Engineer: Which surface of the target does the binder cover?

Analyst: A patch of strands and loops on the pilus assembly protein PilZ from Anaerovibrio, where exposed hydrophobic side chains lie beside acidic ones. These structures and effects all come from prediction, with no binding measured.

Engineer: The target is: MKRAEIVKANKVLRFGQRAQVSLMDDTRFYNSRIEDMKDNYMVLAMPVDDKHRPLIPEVGTNVICKVLDERCFYLFRAVFMDKGIENIPVWYISRPEEVEKAQNREFVRVKATLPVVVRPVNQEGALEEMVVTSSVDISGGGVCFAFKRPLPVDTKVAIELDDIPDVGLLKLMCRVARCAEIDVNGEKVYHIGTEFLSIDRNVQNRLIRYIFHLQRKGLAKGIDNL

The starting minibinder is: SNVHIEHIKNGTMSARIMSYLVEYLIRTTDIAKDELEALAEEFEPLLELKAEVEELEAEGKEEEAAKKRKEFEKEKKVLGKKLIAILRKIYAAQ

The predicted pose of the binder on its target:
Amino acid sequence: MKRAEIVKANKVLRFGQRAQVSLMDDTRFYNSRIEDMKDNYMVLAMPVDDKHRPLIPEVGTNVICKVLDERCFYLFRAVFMDKGIENIPVWYISRPEEVEKAQNREFVRVKATLPVVVRPVNQEGALEEMVVTSSVDISGGGVCFAFKRPLPVDTKVAIELDDIPDVGLLKLMCRVARCAEIDVNGEKVYHIGTEFLSIDRNVQNRLIRYIFHLQRKGLAKGIDNL
Amino acid sequence: SNVHIEHIKNGTMSARIMSYLVEYLIRTTDIAKDELEALAEEFEPLLELKAEVEELEAEGKEEEAAKKRKEFEKEKKVLGKKLIAILRKIYAAQ
């Protein structure tokens, strides 16, 4: 599960980081890297695809940039300003002030409908009254559950799942990493993706084995339509 | 179709979570409130029975724990059926 967090670009973007560039709504990405950072713009190596074909859009085109780091990546939208040559072919793009930090997903995620007890933490730091709902998916690092209202990213949520085979009771504090609005037969439902803030390593390993079992079972019988 | 009914039928909802669901329903609906309150009281001894089973298992008394677990599962199924009936009343009124 990705966790979204806004950080200052000047604290996390630097010369030499590998990057991936895509056009809006395009599933393809083009490989690049940060070549320079100026006050008002950035310089990227000319983005190329797997066949070394360059991406050269019209000036003013919006692009999505993903800058890779060891355990996370940074996302931002930029405007293509021009191309040029600075020892190598390059792009000039707008410089963001802030970027979205996201964690790389470490764990396999499987669709699973399990009972979940949810208690969001309110603005005053207190647990709200519990809600009994269902999971949408689960991984060794987090749970996505259905909810009747949105929750802001970084909201803390206490969750509880029980009688998980080989795991038993899973009672954890989580952080909201994403919130997606889903239309189900004209009703709005929110899928709240969360990450565990802390989990015992042995419990996590047992959870991962259970998830692997569900994945194999789903493949053998087809994915349940939930 | 209500996903909680399916969880109760297929046994994936624990007695603990069923008890929470009853409390949640008492708070969030006026339908069948007397039945829900009565059911909440019936879950108390069921949860005590579950704790006894877990204690016996932790002590390594496997035969005694298995006997008590059979009793627990029987009673869990009884209360699960009562909860399903109430859930159906609630969803029929929507």
């Amino acid at each position: 599960m990705k966790r979204a967090e806004i950080v200052k670009a000047n604290k996390v973007l630097r010369f030499g980081q590998r990057a991936q560039v895509s056009l809006m709504d395009d599933t393809r990405f083009y490989n690049s890297r940060i070549e320079d950072m100026k006050d008002n713009y950035m310089v990227l190596a000319m983005p190329v695809d797997d066949k070394h074909r360059p991406l050269i859009p019209e000036v003013g085109t919006n692009v999505i940039c993903k800058v890779l780091d060891e355990r996370c990546f940074y996302l931002f939208r930029a405007v293509f300003m021009d191309k040029g040559i600075e020892n190598i072919p390059v792009w000039y793009i707008s410089r963001p002030e802030e970027v979205e930090k996201a964690q790389n997903r470490e764990f396999v995620r499987v669709k699973a409908t399990l009972p979940v007890v949810v208690r969001p933490v309110n603005q005053e730091g207190a647990l709200e009254e519990m809600v009994v709902t269902s999971s949408v998916d689960i991984s060794g690092g987090g749970v996505c559950f259905a909810f009747k209202r949105p929750l802001p990213v970084d909201t803390k949520v206490a969750i509880e799942l029980d009688d998980i085979p080989d795991v038993g009771l899973l009672k954890l504090m989580c952080r909201v990493a994403r919130c997606a609005e889903i239309d189900v037969n004209g009703e709005k439902v929110y899928h709240i993706g969360t990450e565990f803030l802390s989990i015992d390593r042995n419990v996590q390993n047992r959870l991962i084995r259970y998830i692997f079992h569900l994945q194999r079972k789903g493949l053998a019988k087809g994915i349940d339509n939930l | 179709s209500n996903v909680h009914i399916e969880h109760i039928k297929n046994g994936t909802m624990s007695a603990r979570i069923m008890s929470y669901l009853v409390e949640y329903l008492i708070r969030t609906t006026d339908i069948a409130k007397d039945e829900l309150e009565a059911l909440a009281e019936e879950f108390e001894p069921l949860l005590e029975l579950k704790a006894e089973v877990e204690e016996l298992e932790a002590e390594g008394k496997e035969e005694e724990a298995a006997k008590k677990r059979k009793e627990f599962e029987k009673e869990k199924k009884v209360l699960g059926k009562k909860l399903i009936a109430i859930l159906r009343k609630i969803y029929a009124a929507q």

Residues numbered above 100 are the target's; the rest are the binder's. Loop residue Thr12 grazes Pro115 and Asp162. What does Thr12→Ile do to the interaction?

Analyst: It tightens the predicted interaction, and this design becomes the running best. Isoleucine rests against Pro115, and binder His7 gains a hydrogen bond to the Thr113 backbone. A nonpolar side chain may suit the proline ring in this setting.

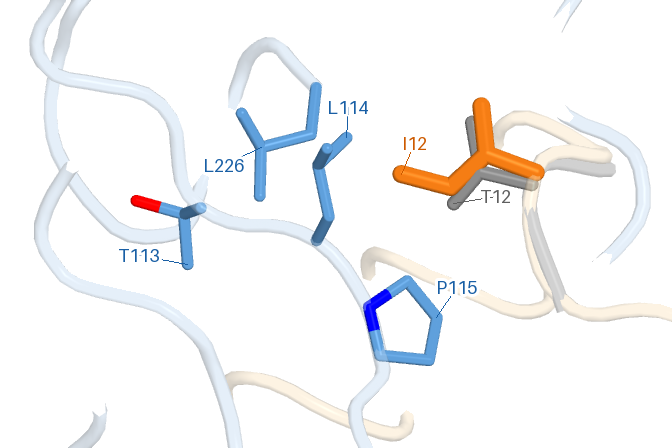
Thr12→Ile near Thr113, Leu114 and Pro115, with the old side chain gray, the new orange and target residues blue. Only one of the repeated predictions is pictured each time, with dashes for its possible hydrogen bonds; the description keeps to bonds found in a majority of the models.

Engineer: Ile17, in helix 2, contacts Pro115, Val117 and Asp162. Is Ile17→Leu likely to make the binder stickier?

Analyst: No, likely unchanged, so isoleucine stays. Leucine loses Val117 but keeps the other two, and its similar size and hydrophobicity probably suffice.

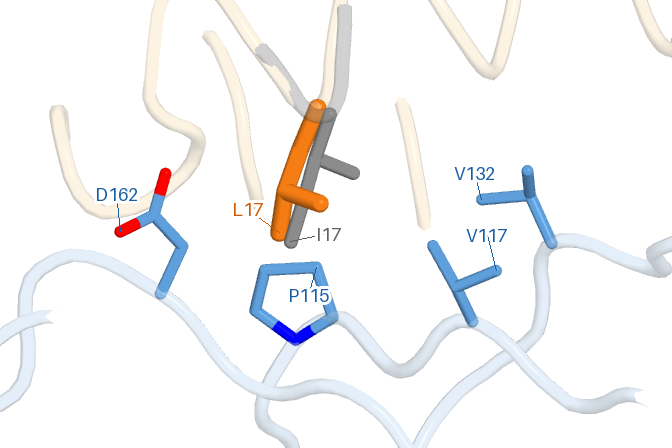
Ile17→Leu beside Pro115, Val117 and Asp162.

Engineer: Ile12 leans on Pro115. Could Ile12→Pro cost some grip?

Analyst: Yes, the predicted grip loosens sharply. Proline still touches Pro115, so contacts don't explain it; its constrained backbone may strain the binder's loop.

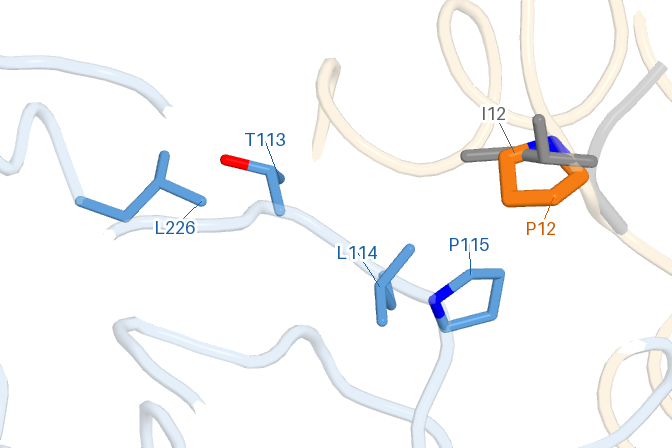
Ile12→Pro near Leu114 and Pro115.

Engineer: Glu6, in helix 1, has no lasting target contact. Say we engineer in Glu6→Leu: gain, loss or no real change?

Analyst: No real change is predicted, and Glu6 stays. Leucine finds no steady partner either.

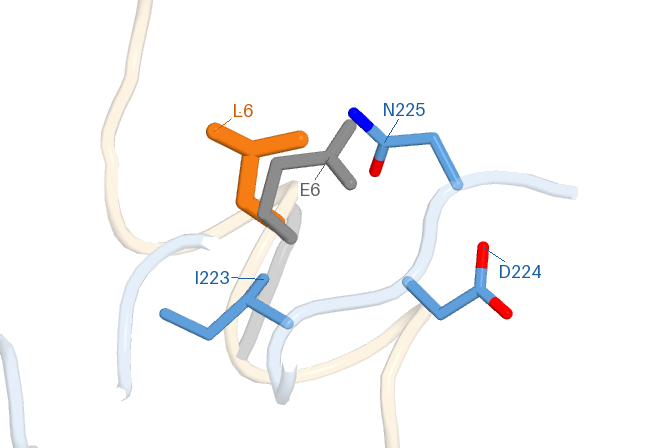
Glu6→Leu with target Ile223, Asp224 and Asn225.

Engineer: Met13, in the loop, lies against Pro115. What does Met13→Ser do?

Analyst: It greatly loosens the modelled interaction. Serine only brushes Pro115 and Asp163, the binder shifts, and its His4 leaves Val132 and Thr133. Methionine's long nonpolar side chain probably helps seat the loop.

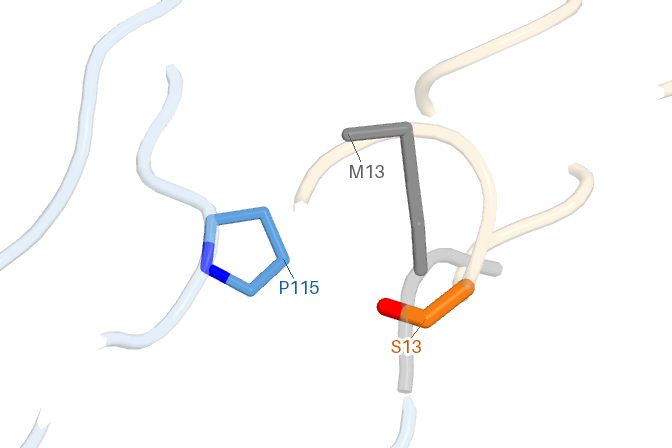
Met13→Ser beside Pro115.

Engineer: Loop residue Ser14 hydrogen-bonds to Asp162 and nestles against it and Asp163. Is Ser14→Asn likely to be stickier?

Analyst: No, likely far less sticky. Asparagine loses the hydrogen bond, only skims those aspartates and Pro115, and the binder moves. Even a polar side chain may be too large here.

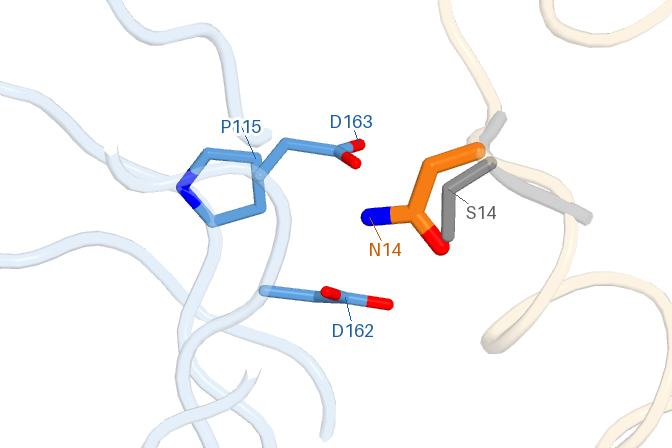
Ser14→Asn near Pro115, Asp162 and Asp163, with the old binder laid onto the new pose.

Engineer: His4, in helix 1, sits on Val132 and Thr133. Could His4→Phe cost grip?

Analyst: No, the predicted grip tightens, making this the running best. Phenylalanine covers the same pair, though binder His7 loses its bond to Thr113. A less polar ring presumably suits the valine and threonine methyl groups.

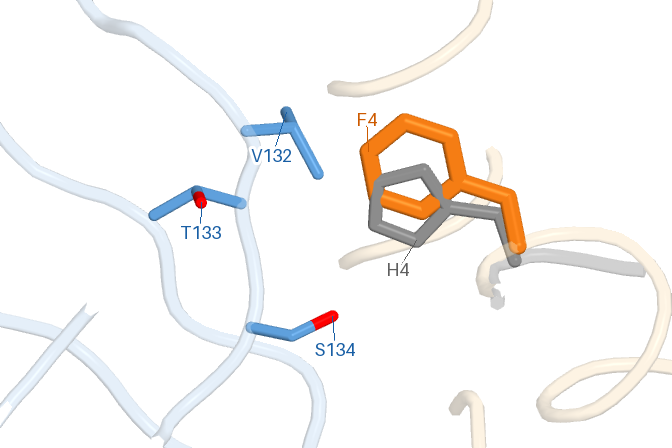
His4→Phe beside Val132, Thr133 and Ser134.

Engineer: Arg27, in helix 2, forms a salt bridge with Glu129 and a hydrogen bond to the Met130 backbone. Say we introduce Arg27→Ser: gain, loss or neither?

Analyst: A predicted loss. Serine makes no steady contact, probably lacking the reach and charge to engage Glu129.

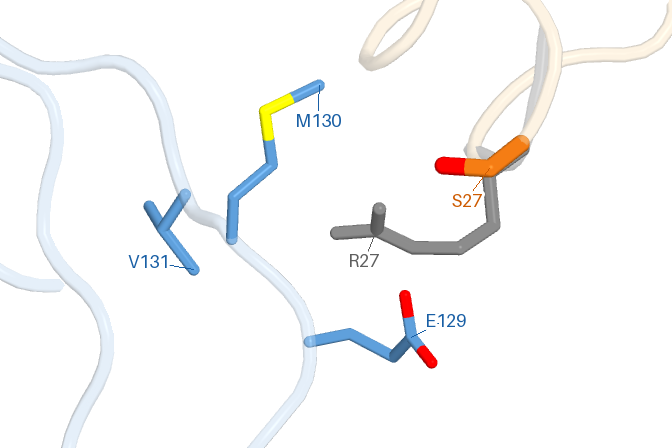
Arg27→Ser near Glu129 and Met130.

Engineer: Tyr24, also in helix 2, covers Met130, Val131 and Val132. What does Tyr24→Glu do?

Analyst: Nothing notable; the predicted interaction holds, and tyrosine stays. Glutamate keeps Val131 and hydrogen-bonds to the Val132 backbone, while binder Arg16 gains a salt bridge with Asp162. These may offset the lost ring.

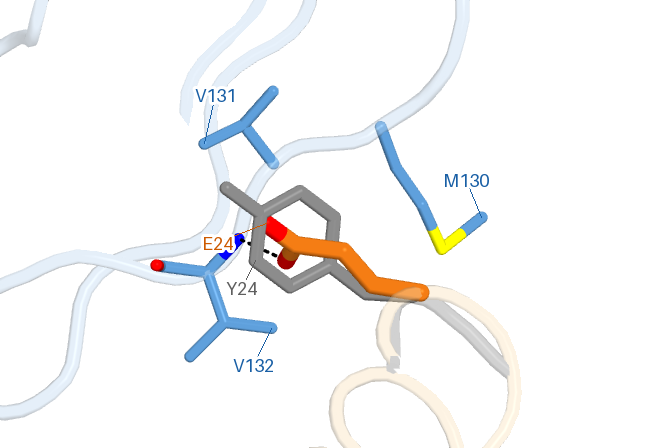
Tyr24→Glu beside Met130, Val131 and Val132.

Engineer: Tyr20, in helix 2, rests on Val117 and Met130, and Arg27 pairs with Glu129. Are Tyr20→Asn and Arg27→Tyr together likely to be stickier?

Analyst: No, likely far less sticky. No reliable binding arrangement emerges. Losing hydrophobic cover and losing a salt bridge could both matter, but their effects can't be separated.

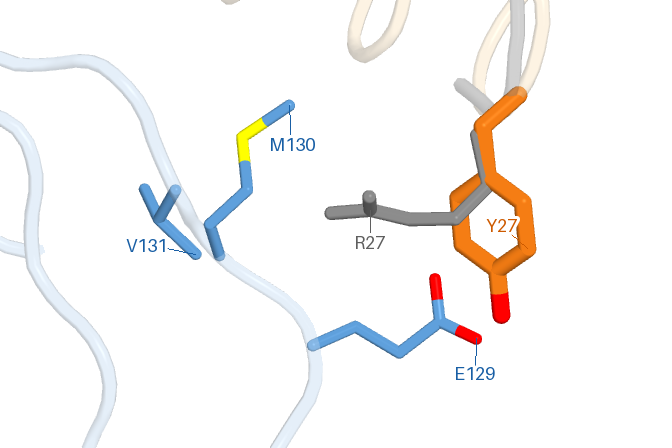
Arg27→Tyr near Glu129 and Met130, with the variant laid onto the earlier pose.

Engineer: Ser14 sits against Asp162 and Asp163. Could Ser14→Trp cost grip?

Analyst: Yes, the predicted grip loosens drastically, and the binder's placement becomes uncertain. The bulky ring probably cannot fit where serine bonds to Asp162.

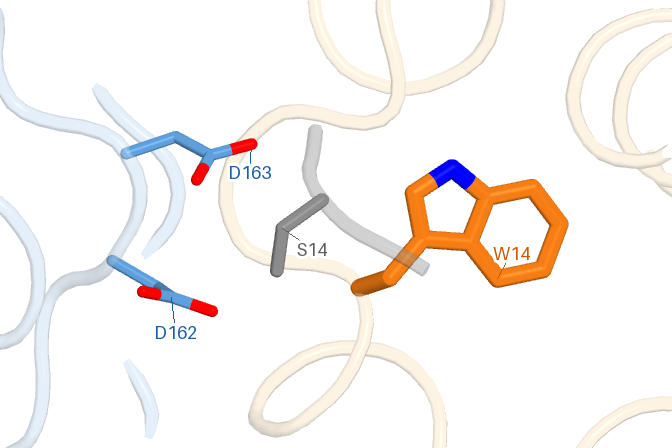
Ser14→Trp near Asp162 and Asp163, overlaid on the earlier pose.

Engineer: Ile17 touches Pro115, Val117 and Asp162. Say we make Ile17→Tyr: gain, loss or neither?

Analyst: A large predicted loss. Tyrosine adds contacts with Val116, Glu160 and Leu161, including backbone hydrogen bonds to the last two, so the new contacts don't explain it. The ring may crowd a site sized for isoleucine or leucine; binder Ser14 does lose Asp163.

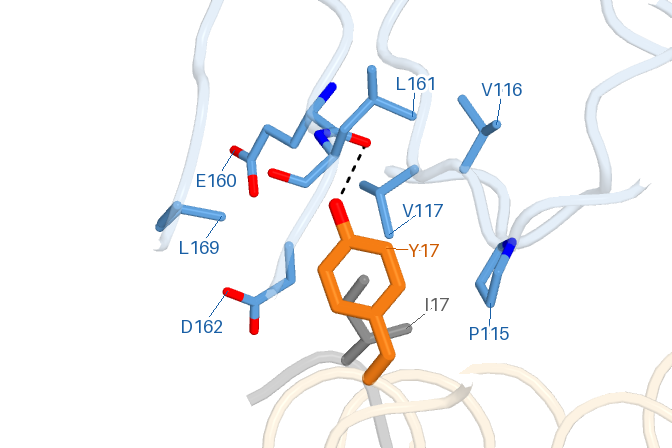
Ile17→Tyr among Pro115, Val117, Glu160, Leu161 and Asp162.

Engineer: Tyr24 spans Met130 through Val132. What does Tyr24→Leu do?

Analyst: It loosens the predicted interaction. Leucine keeps Met130 and Val132 but misses Val131, which tyrosine and glutamate both reach, and binder Arg27 stops packing against Glu129. Reaching Val131 may matter more than simply being hydrophobic.

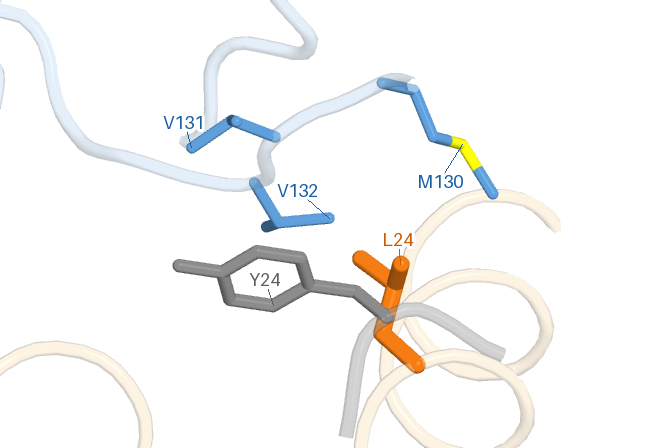
Tyr24→Leu beside Met130, Val131 and Val132.

Engineer: His7, in helix 1, lies against Thr113, Leu114 and Pro115. Is His7→Lys likely to be stickier?

Analyst: No, likely much less sticky. Lysine hydrogen-bonds to Thr113 and touches Pro115, but binder Ile12 loses Leu114 and Pro115, and Ile17 loses Val117. The long, charged side chain may unsettle neighboring packing.

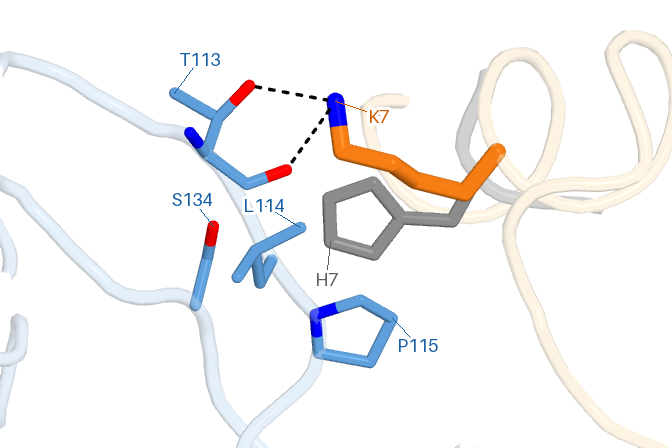
His7→Lys near Thr113, Leu114 and Pro115.

Engineer: Ser14 donates a hydrogen bond to Asp162. Could Ser14→Phe cost grip?

Analyst: Yes, the predicted grip loosens severely, with no dependable placement for the binder. Asparagine, tryptophan and phenylalanine all exceed serine in size, which suggests little room beside the aspartates.

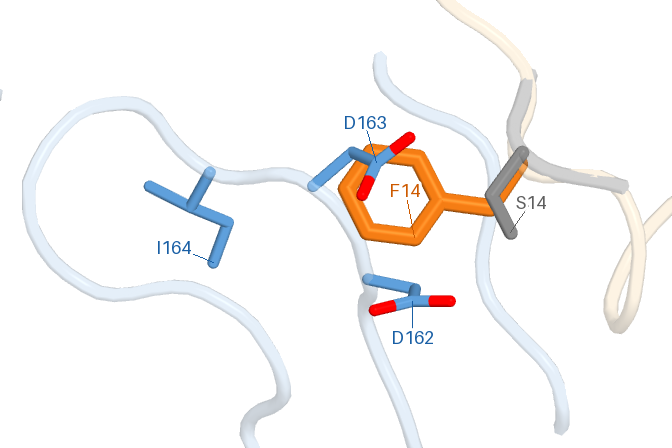
Ser14→Phe near Asp162, Asp163 and Ile164, overlaid on the earlier pose.

Engineer: His7 contacts Thr113 through Pro115, while Glu48, in helix 3, has no steady target contact. Say we combine His7→Gln and Glu48→Ala: gain, loss or neither?

Analyst: A predicted gain, and both replacements join the running best. Glutamine touches Pro115 and hydrogen-bonds to Ser134 and the Thr113 backbone; Ala48 has no steady partner. A neutral amide linking two target segments is a plausible reason, but neither replacement appears alone, so the credit stays open.

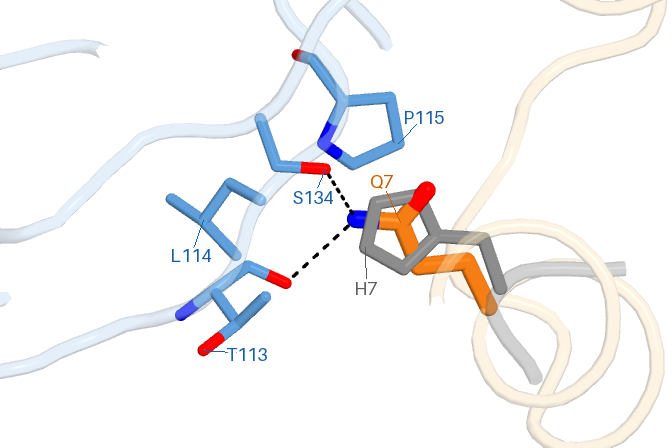
His7→Gln among Thr113, Pro115 and Ser134.

Engineer: Glu23, in helix 2, just brushes Met130. What does Glu23→Met do?

Analyst: Nothing notable; the modelled interaction holds, and Glu23 stays. Methionine makes the same glancing contact, probably too peripheral to matter.

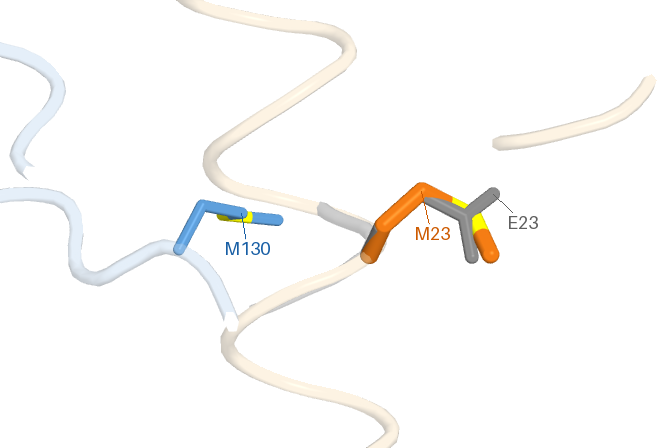
Glu23→Met beside Met130.

Engineer: Ile12 rests on Pro115. Is going back with Ile12→Thr likely to be stickier?

Analyst: No, likely unchanged, so isoleucine stays. Threonine again only grazes Pro115 and Asp162. Isoleucine's earlier advantage apparently depends on its surroundings, which have since changed.

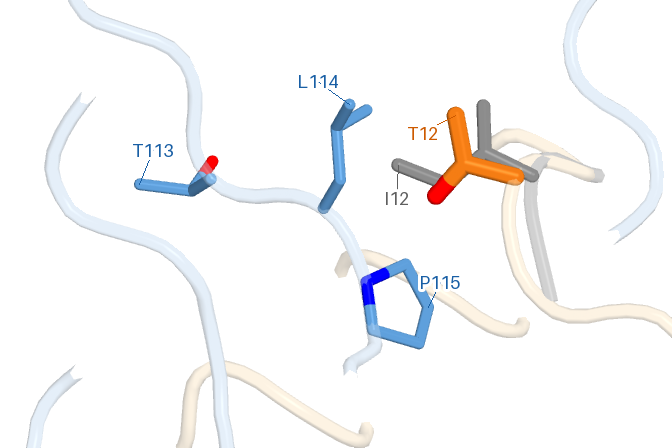
Ile12→Thr near Thr113, Leu114 and Pro115.

Engineer: Which design is best overall?

Analyst: The one with His4→Phe, His7→Gln, Thr12→Ile and Glu48→Ala. It is predicted to bind far better than the start, with a confidently modelled interface: SNVFIEQIKNGIMSARIMSYLVEYLIRTTDIAKDELEALAEEFEPLLALKAEVEELEAEGKEEEAAKKRKEFEKEKKVLGKKLIAILRKIYAAQ

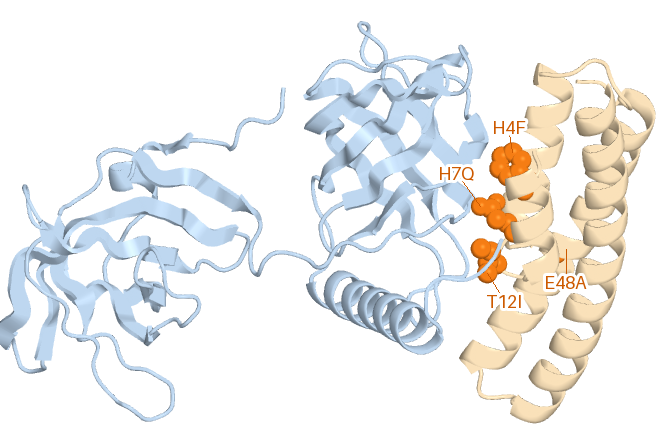
The final complex, with the target pale blue, the binder pale orange and side chains differing from the start as orange spheres.

Engineer: What does this target want from a binder?

Analyst: The predictions favor nonpolar cover over Pro115, Val117, Met130 and Val132. That means phenylalanine at binder position 4, methionine at 13 and isoleucine or leucine at 17. Tyr20 and Leu21 add to that cover, though neither is replaced alone. Position 24 accepts tyrosine or glutamate, both reaching Val131, and isoleucine at 12 helps only in some settings.

Around that patch, they favor small Ser14 bonding to Asp162, Arg27 pairing with Glu129 and, together with Ala48, neutral Gln7 linking Thr113 and Ser134. Arg16 also pairs with Glu160, though it is never varied.

They disfavor larger side chains at 14, tyrosine at 17, proline at 12, lysine at 7, leucine at 24 and serine at 13 or 27. Added hydrophobicity at peripheral positions 6 and 23 brings no predicted benefit, and extra contacts do not guarantee a better fit.